A helical minibinder against a rhodanese-like domain

A valine on one of the target's helices lay at the heart of this site, forming a small hydrophobic patch ringed by arginines and glutamates. The target was a rhodanese-like domain-containing protein from Deinococcus irradiatisoli, and the binder was an 81-residue miniprotein. All structures and outcomes were computed by modelling and comparing interfaces, and none was measured.

Target sequence: MRPEAATPPNTGPLDWGVLPDPNLLIVDLRAETLRGAEPLSALLPNPSRAVSLAEIEEGQHGLTPADGPLILICERGVRSTLAARFLRADGLEATAFPGGVPALKKT

Starting binder: QPLYHFTPAQVRRFLRQELRANGLNPDEYPELFRLVLSILIELAQAPMSPEDLADIIAEGVDLFRYLVRRRRERRRRRRRQ

Backbone model:
């Protein structure tokens, strides 16, 4: 029986229940009202920056490889998954955090 | 709460049902439906509760609505030009 061929690690969404590396920049896609009501600084030690899905789609985001690998967060992971696809197409290392902000509170 | 691996067929059925319940027609923009569906299928590869699935389906409906609005805005701009 042949061994299963090695596949590269999945570079998609983070595993459920695993917090992101605290040194990585978090891109917060949530609207201002939600960001103000539950700021990420209360949930994670990471630096964060607010950027919308629309800004990312239009290329009006100001993110560069110098910002390092990016973790994208939204309410449930749906918009951040699409945003990560856009940022990767722009040549950036970007991963969506699965489950969004509620998943941070479960860990 | 038990966690499940929801299949792509289950995700597709739930997304279509919820879109129609919200007055949206997935068949009008089949490429946008497929895009949103692919995102939800990717997220559903991780095990989740039925409540978690319902939440990502609801966000999928919101994303579909947003993408349709964006598509219609681009068509209006091109007709003016």
């Amino acid at each position: 029986m042949r061994p299963e061929a090695a596949t590269p690690p999945n570079t998609g969404p983070l595993d459920w229940g695993v917090l992101p590396d605290p040194n990585l920049l978090i891109v917060d896609l949530r609207a201002e009202t939600l960001r103000g009501a539950e700021p990420l600084s209360a949930l994670l030690p990471n630096p964060s920056r607010a950027v919308s899905l629309a800004e990312i789609e239009e290329g009006q985001h100001g993110l560069t490889p110098a910002d390092g690998p990016l973790i994208l967060i939204c309410e449930r992971g749906v918009r951040s998954t699409l945003a990560a696809r856009f940022l990767r197409a722009d040549g950036l290392e970007a991963t969506a955090f699965p489950g969004g902000v509620p998943a941070l509170k479960k860990t | 709460q038990p966690l499940y691996h929801f299949t792509p067929a289950q995700v597709r059925r739930f997304l279509r049902q919820e879109l129609r319940a919200n007055g949206l027609n997935p068949d009008e923009y089949p490429e946008l439906f497929r895009l949103v569906l692919s995102i939800l299928i990717e997220l559903a590869q991780a095990p989740m509760s039925p409540e978690d699935l319902a939440d990502i389906i609801a966000e999928g409906v919101d994303l579909f609505r947003y993408l349709v609005r964006r598509r219609r805005e681009r068509r209006r701009r091109r007709r003016r030009q």

That valine was Val78. The binder surrounded it with Ile39, Leu40 and Leu43 from its second helix and Ile56, Glu59 and Leu63 from its third. Around the rim, binder Glu42 paired with target Arg85, binder Asp55 with target Arg76, and binder Arg70 with target Glu57 and Glu58. Each candidate was built from the running best, initially the starting design, and compared with it.

The first candidate, I39V+L43E+E59L, was predicted to bind worse. Binder Val39 kept the isoleucine's partners, and Glu43 gained a hydrogen bond to target Thr81 but placed a carboxylate against the nonpolar Val78. Leu59 still lay against target Arg76 and Val78, while binder Leu63 lost Val78 and Tyr66 lost target Leu53. Looser packing may have been the cost, though no single change could be blamed.

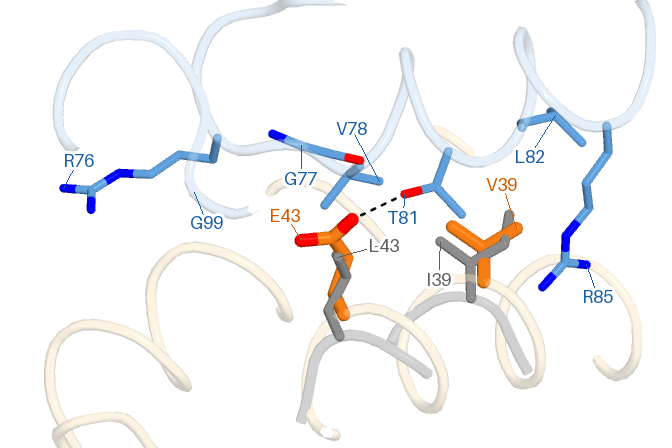
L43E and I39V near target Val78, Thr81 and Leu82, with old side chains in gray, new ones in orange and target residues in blue. Here and below, any dashes link polar atoms that lie close in one sampled model; the text counts only contacts that most of the models share.

R70N, on the binder's third helix, left predicted binding about the same. The short asparagine gave up the salt bridges to target Glu57 and Glu58 and only grazed Glu57. Those ion pairs apparently contributed little, as is common where water competes for the charges.

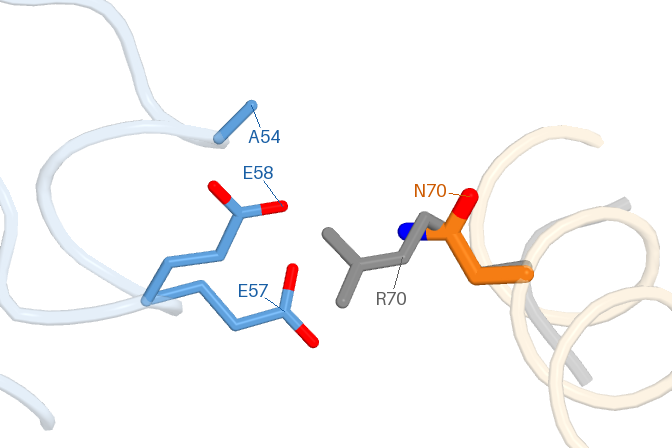
R70N beside target Ala54, Glu57 and Glu58.

The calculation disfavored R70F. The phenyl ring rested against the same two target glutamates without offering them a charge or a hydrogen bond. Unlike a small polar residue, it may have screened them from water without compensation.

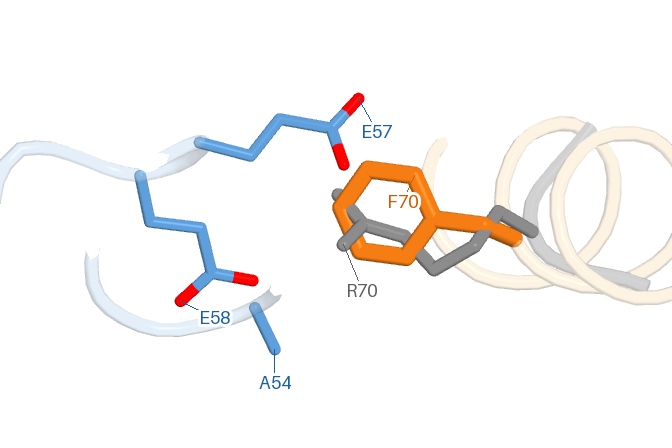
R70F with target Glu57 and Glu58.

L63I was predicted to bind far worse. Binder Leu63 had spanned target Val78 and Leu82, whereas isoleucine touched Val78 and Arg79. Binder Glu59 gained a salt bridge to Arg79 but lost its packing against target Arg76. Since the two side chains are isomers, shape probably mattered: branching closer to the backbone seemed to put Leu82 out of reach.

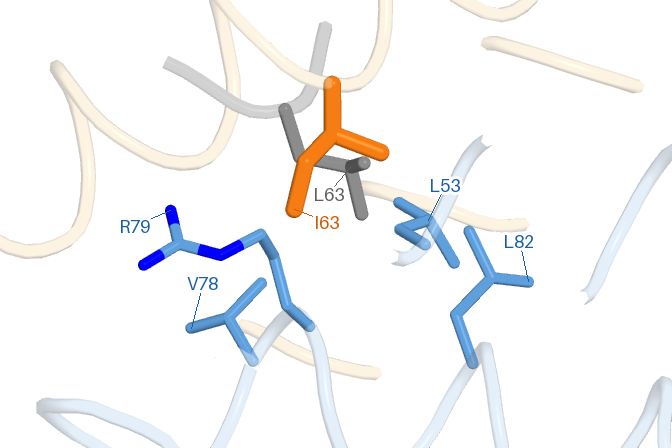
L63I among target Val78, Arg79 and Leu82.

L40V+I56K+E59L was strongly disfavored by the calculation. All three original binder residues had touched target Val78, and the candidate could not be placed on the target with confidence. A lysine near target Arg76 was a plausible liability, but there were no reliable contacts to support that reading.

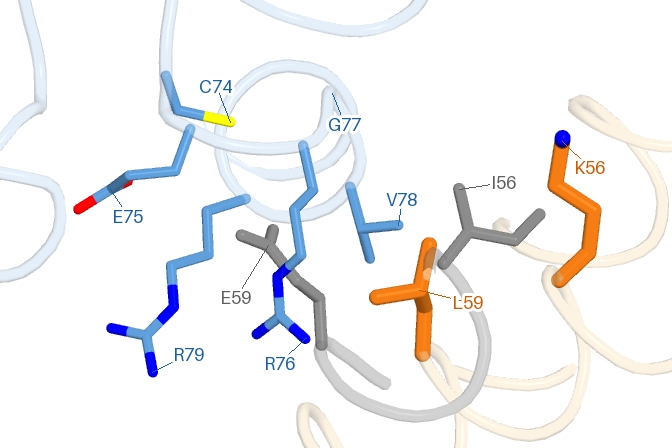
E59L and I56K near target Arg76, Val78 and Arg79.

D52E made no appreciable difference to predicted binding. On the binder's third helix, Asp52 had only brushed target Trp16, Arg76 and Lys106. The longer glutamate formed a salt bridge with Lys106, but this peripheral pairing was not enough to displace the running best.

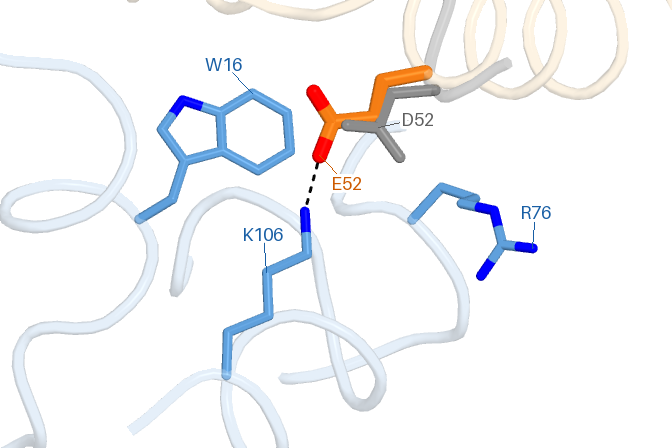
D52E near target Trp16, Arg76 and Lys106.

With L40P, the binder was predicted to bind worse. The proline made no lasting contact with the target, and Val78 lost not only the leucine but also binder Ile56 and Leu63. Proline lacks the backbone hydrogen that a helix needs, so a distortion of the second helix may have unsettled the neighboring packing.

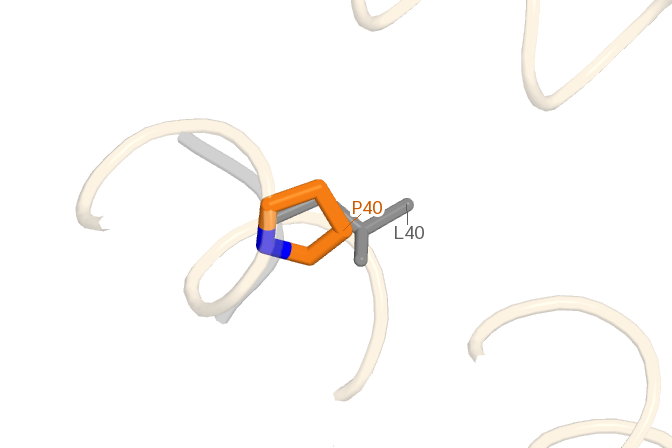
L40P, with the old binder laid onto the new pose and no target residue close enough to be drawn.

E42N+P50V+R72E was disfavored by the calculation. Binder positions 50 and 72 had no steady target contact before or after. Asn42 gave up the salt bridge to target Arg85, binder Ser38 lost its hydrogen bond to the same arginine, and binder Ile56 left Val78. Releasing Arg85 was the likeliest cause, although the changes were tested together.

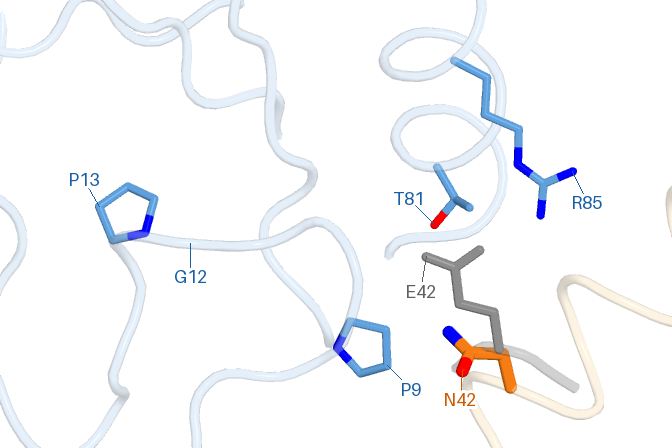
E42N near target Thr81 and Arg85.

I56T was predicted to bind better and became the running best. Binder Ile56 had packed against target Val78, while the smaller threonine only skimmed Val78 and Arg76. The new contacts appeared a helical turn away, where binder Glu59 gained a salt bridge to target Arg79 and a hydrogen bond to its backbone. Less bulk at position 56 may have let that glutamate settle into place.

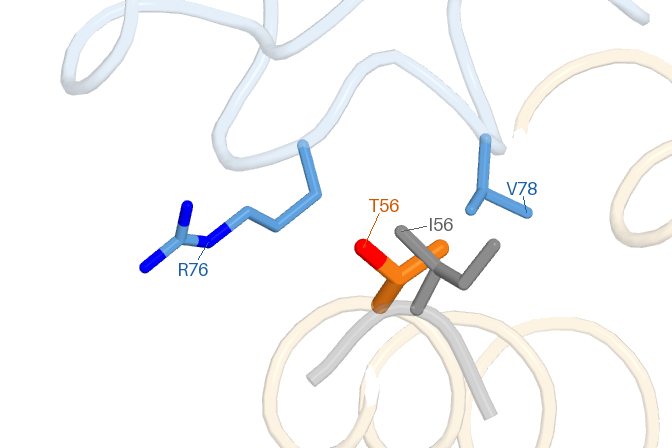
I56T beside target Arg76 and Val78.

The calculation favored E31D+L40V+D52E, which was carried forward with Thr56 as the new running best. Binder position 31 stayed clear of the target, and Val40 made only glancing contact with target Val78. In the threonine-bearing design, Asp52 had paired with both target Arg76 and Lys106; Glu52 kept the lysine salt bridge and packed against the arginine. D52E had earlier been neutral alone, and these contacts did not reveal the source of the gain.

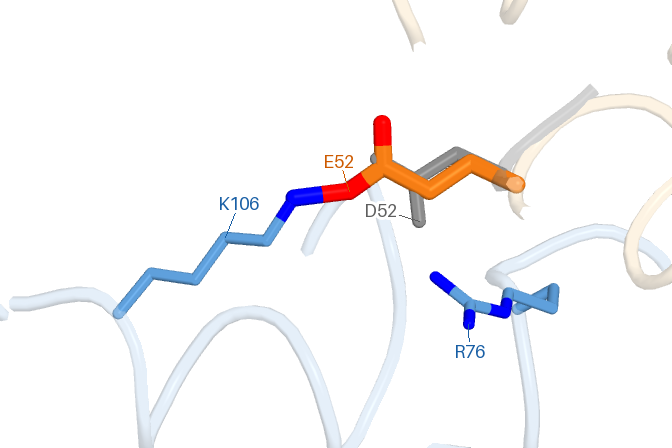
D52E with target Arg76 and Lys106.

E59K+Y66E+R74E was predicted to bind far worse, and no trustworthy pose emerged. Binder Glu59 had held the backbone of target Arg76 and Arg79 as well as the Arg79 side chain. Binder Tyr66 had covered target Leu53 and Ala54 and hydrogen-bonded to Glu57, which also paired with binder Arg74. The changes would have set a lysine among arginines and two acids beside a glutamate, so repulsion was a reasonable inference.

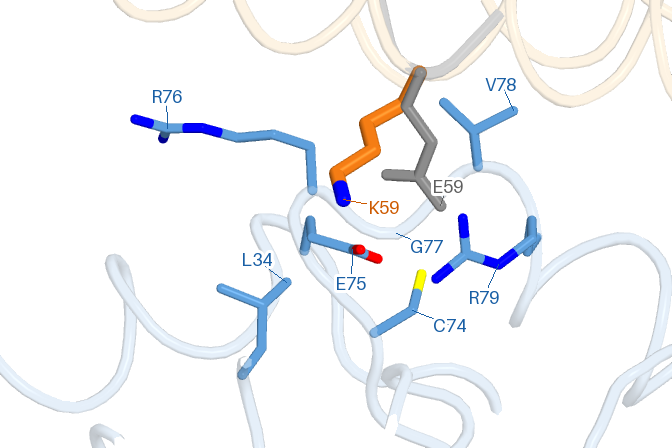
E59K, with the variant laid onto the earlier design's pose, near target Glu75, Arg76, Val78 and Arg79.

The calculation strongly disfavored T56E. The glutamate replaced the threonine's light touch with a salt bridge to target Arg76. However, binder Glu52 no longer packed on that arginine, and binder Glu59 lost its hydrogen bonds to the target backbone. The new ion pair seemed to come at the expense of a better arrangement.

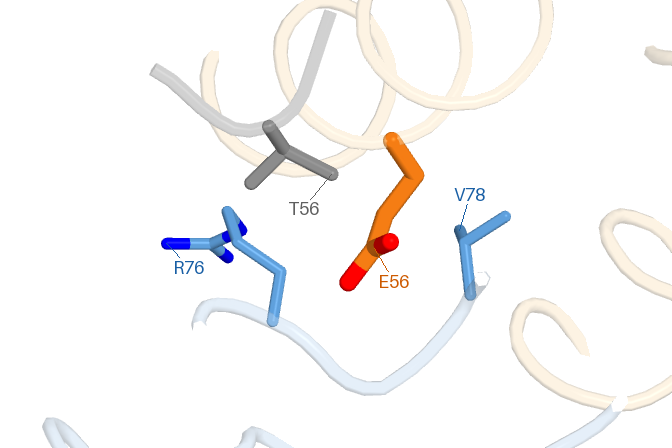
T56E next to target Arg76 and Val78.

R70Y was predicted to bind much worse. The tyrosine lay against target Glu57 in place of the salt bridges to Glu57 and Glu58. Farther along the binder helix, Glu52 lost its packing on target Arg76, and Glu59 its packing on Arg79. As with phenylalanine, a bulky ring appeared ill suited to this acidic edge.

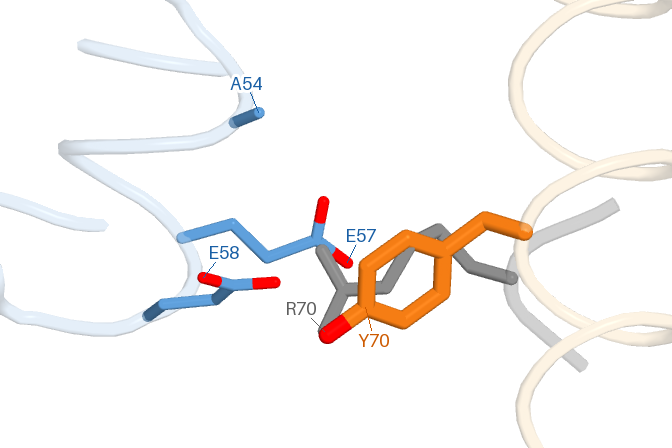
R70Y near target Ala54, Glu57 and Glu58.

T56D, too, was heavily disfavored by the calculation. Aspartate formed a salt bridge with target Arg76, but binder Asp55 lost its own, Glu52 lost its packing there, and binder Leu43 left target Pro98. Either acid at position 56 thus seemed to compete for an arginine that was already well served.

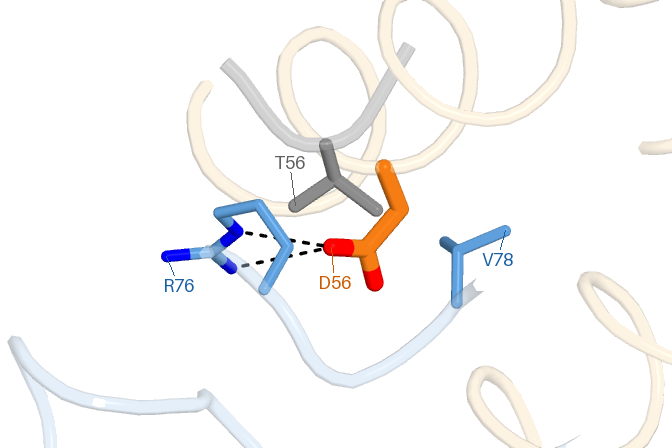
T56D alongside target Arg76 and Val78.

Q1G+S38D+Y66R was predicted to bind far worse. The binder's first residue stayed away from the target, and Asp38 lost the serine's faint contact with target Arg85. Arg66 kept the tyrosine's packing on target Leu53 and Ala54 and exchanged the hydrogen bond to Glu57 for a salt bridge. These modest differences did not explain so large a drop.

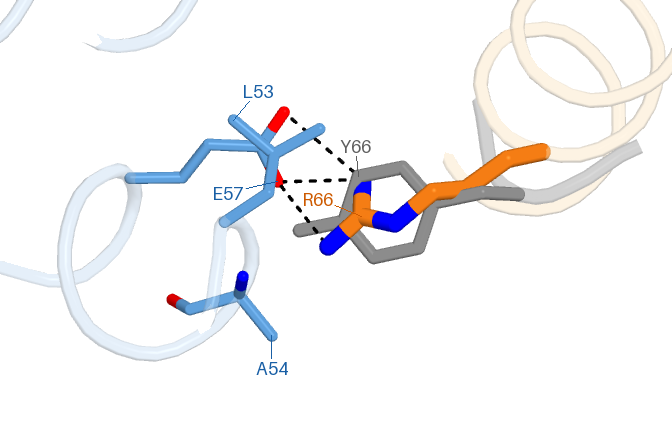
Y66R with target Leu53, Ala54 and Glu57.

R72E was neither favored nor disfavored by the calculation. Neither side chain at this position on the binder's third helix engaged the target. This suggested that it had been a bystander in the earlier combination with E42N and P50V.

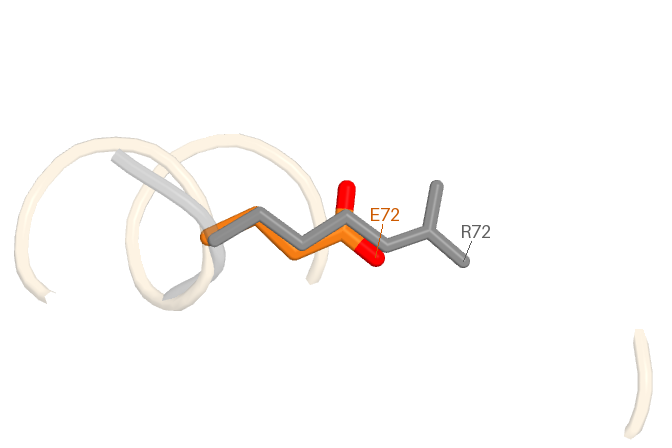
R72E, with no target residue near enough to be drawn.

E52R was predicted to bind far worse. The binder's arginine packed against target Trp16 and Arg76, but it abandoned the salt bridge to Lys106 and brought a positive charge close to Arg76. Repulsion in this basic corner probably outweighed the added packing.

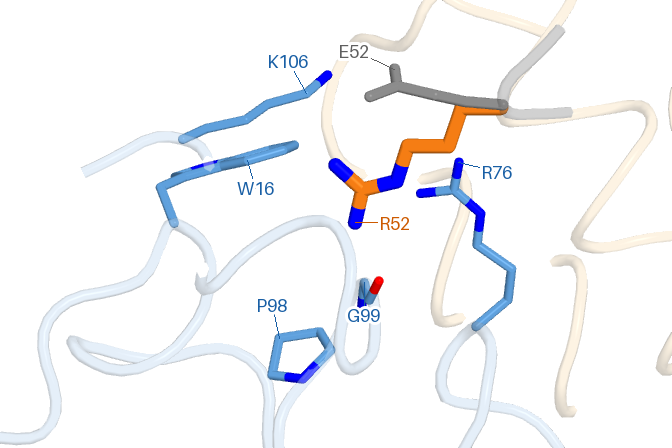
E52R among target Trp16, Arg76 and Lys106.

The best design overall therefore carried E31D+L40V+D52E+I56T. It was predicted to bind far better than the starting design, with a confidently modelled interface.

Final binder: QPLYHFTPAQVRRFLRQELRANGLNPDEYPDLFRLVLSIVIELAQAPMSPEELADTIAEGVDLFRYLVRRRRERRRRRRRQ

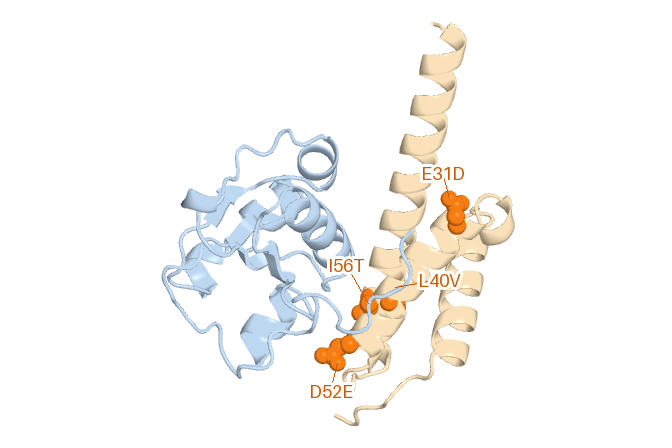
The final complex, with the target in pale blue, the binder in pale orange and the side chains that differ from the start as orange spheres.

The predictions favored a compact hydrophobic center, with binder Ile39, Leu43 and Leu63 covering target Val78, and Ile39 and Leu63 also reaching Leu82. Leucine was much preferred to isoleucine at 63. More bulk was not always helpful, since position 56 did best with a small, neutral threonine, and the best design had valine at 40.

Around that center, the predictions favored acids facing the target's basic residues: binder Glu42 at Arg85, Glu52 at Lys106, Asp55 at Arg76, and Glu59 at Arg79 and the nearby backbone. At the target's acidic edge, the best design kept Tyr66 over Leu53 and Ala54, with Arg70 and Arg74 facing Glu57, although asparagine had served about as well at 70. The calculations argued against aromatic rings at binder position 70, acids at 56, arginine at 52 and proline at 40. A new salt bridge was not enough to improve predicted binding when it displaced neighboring contacts.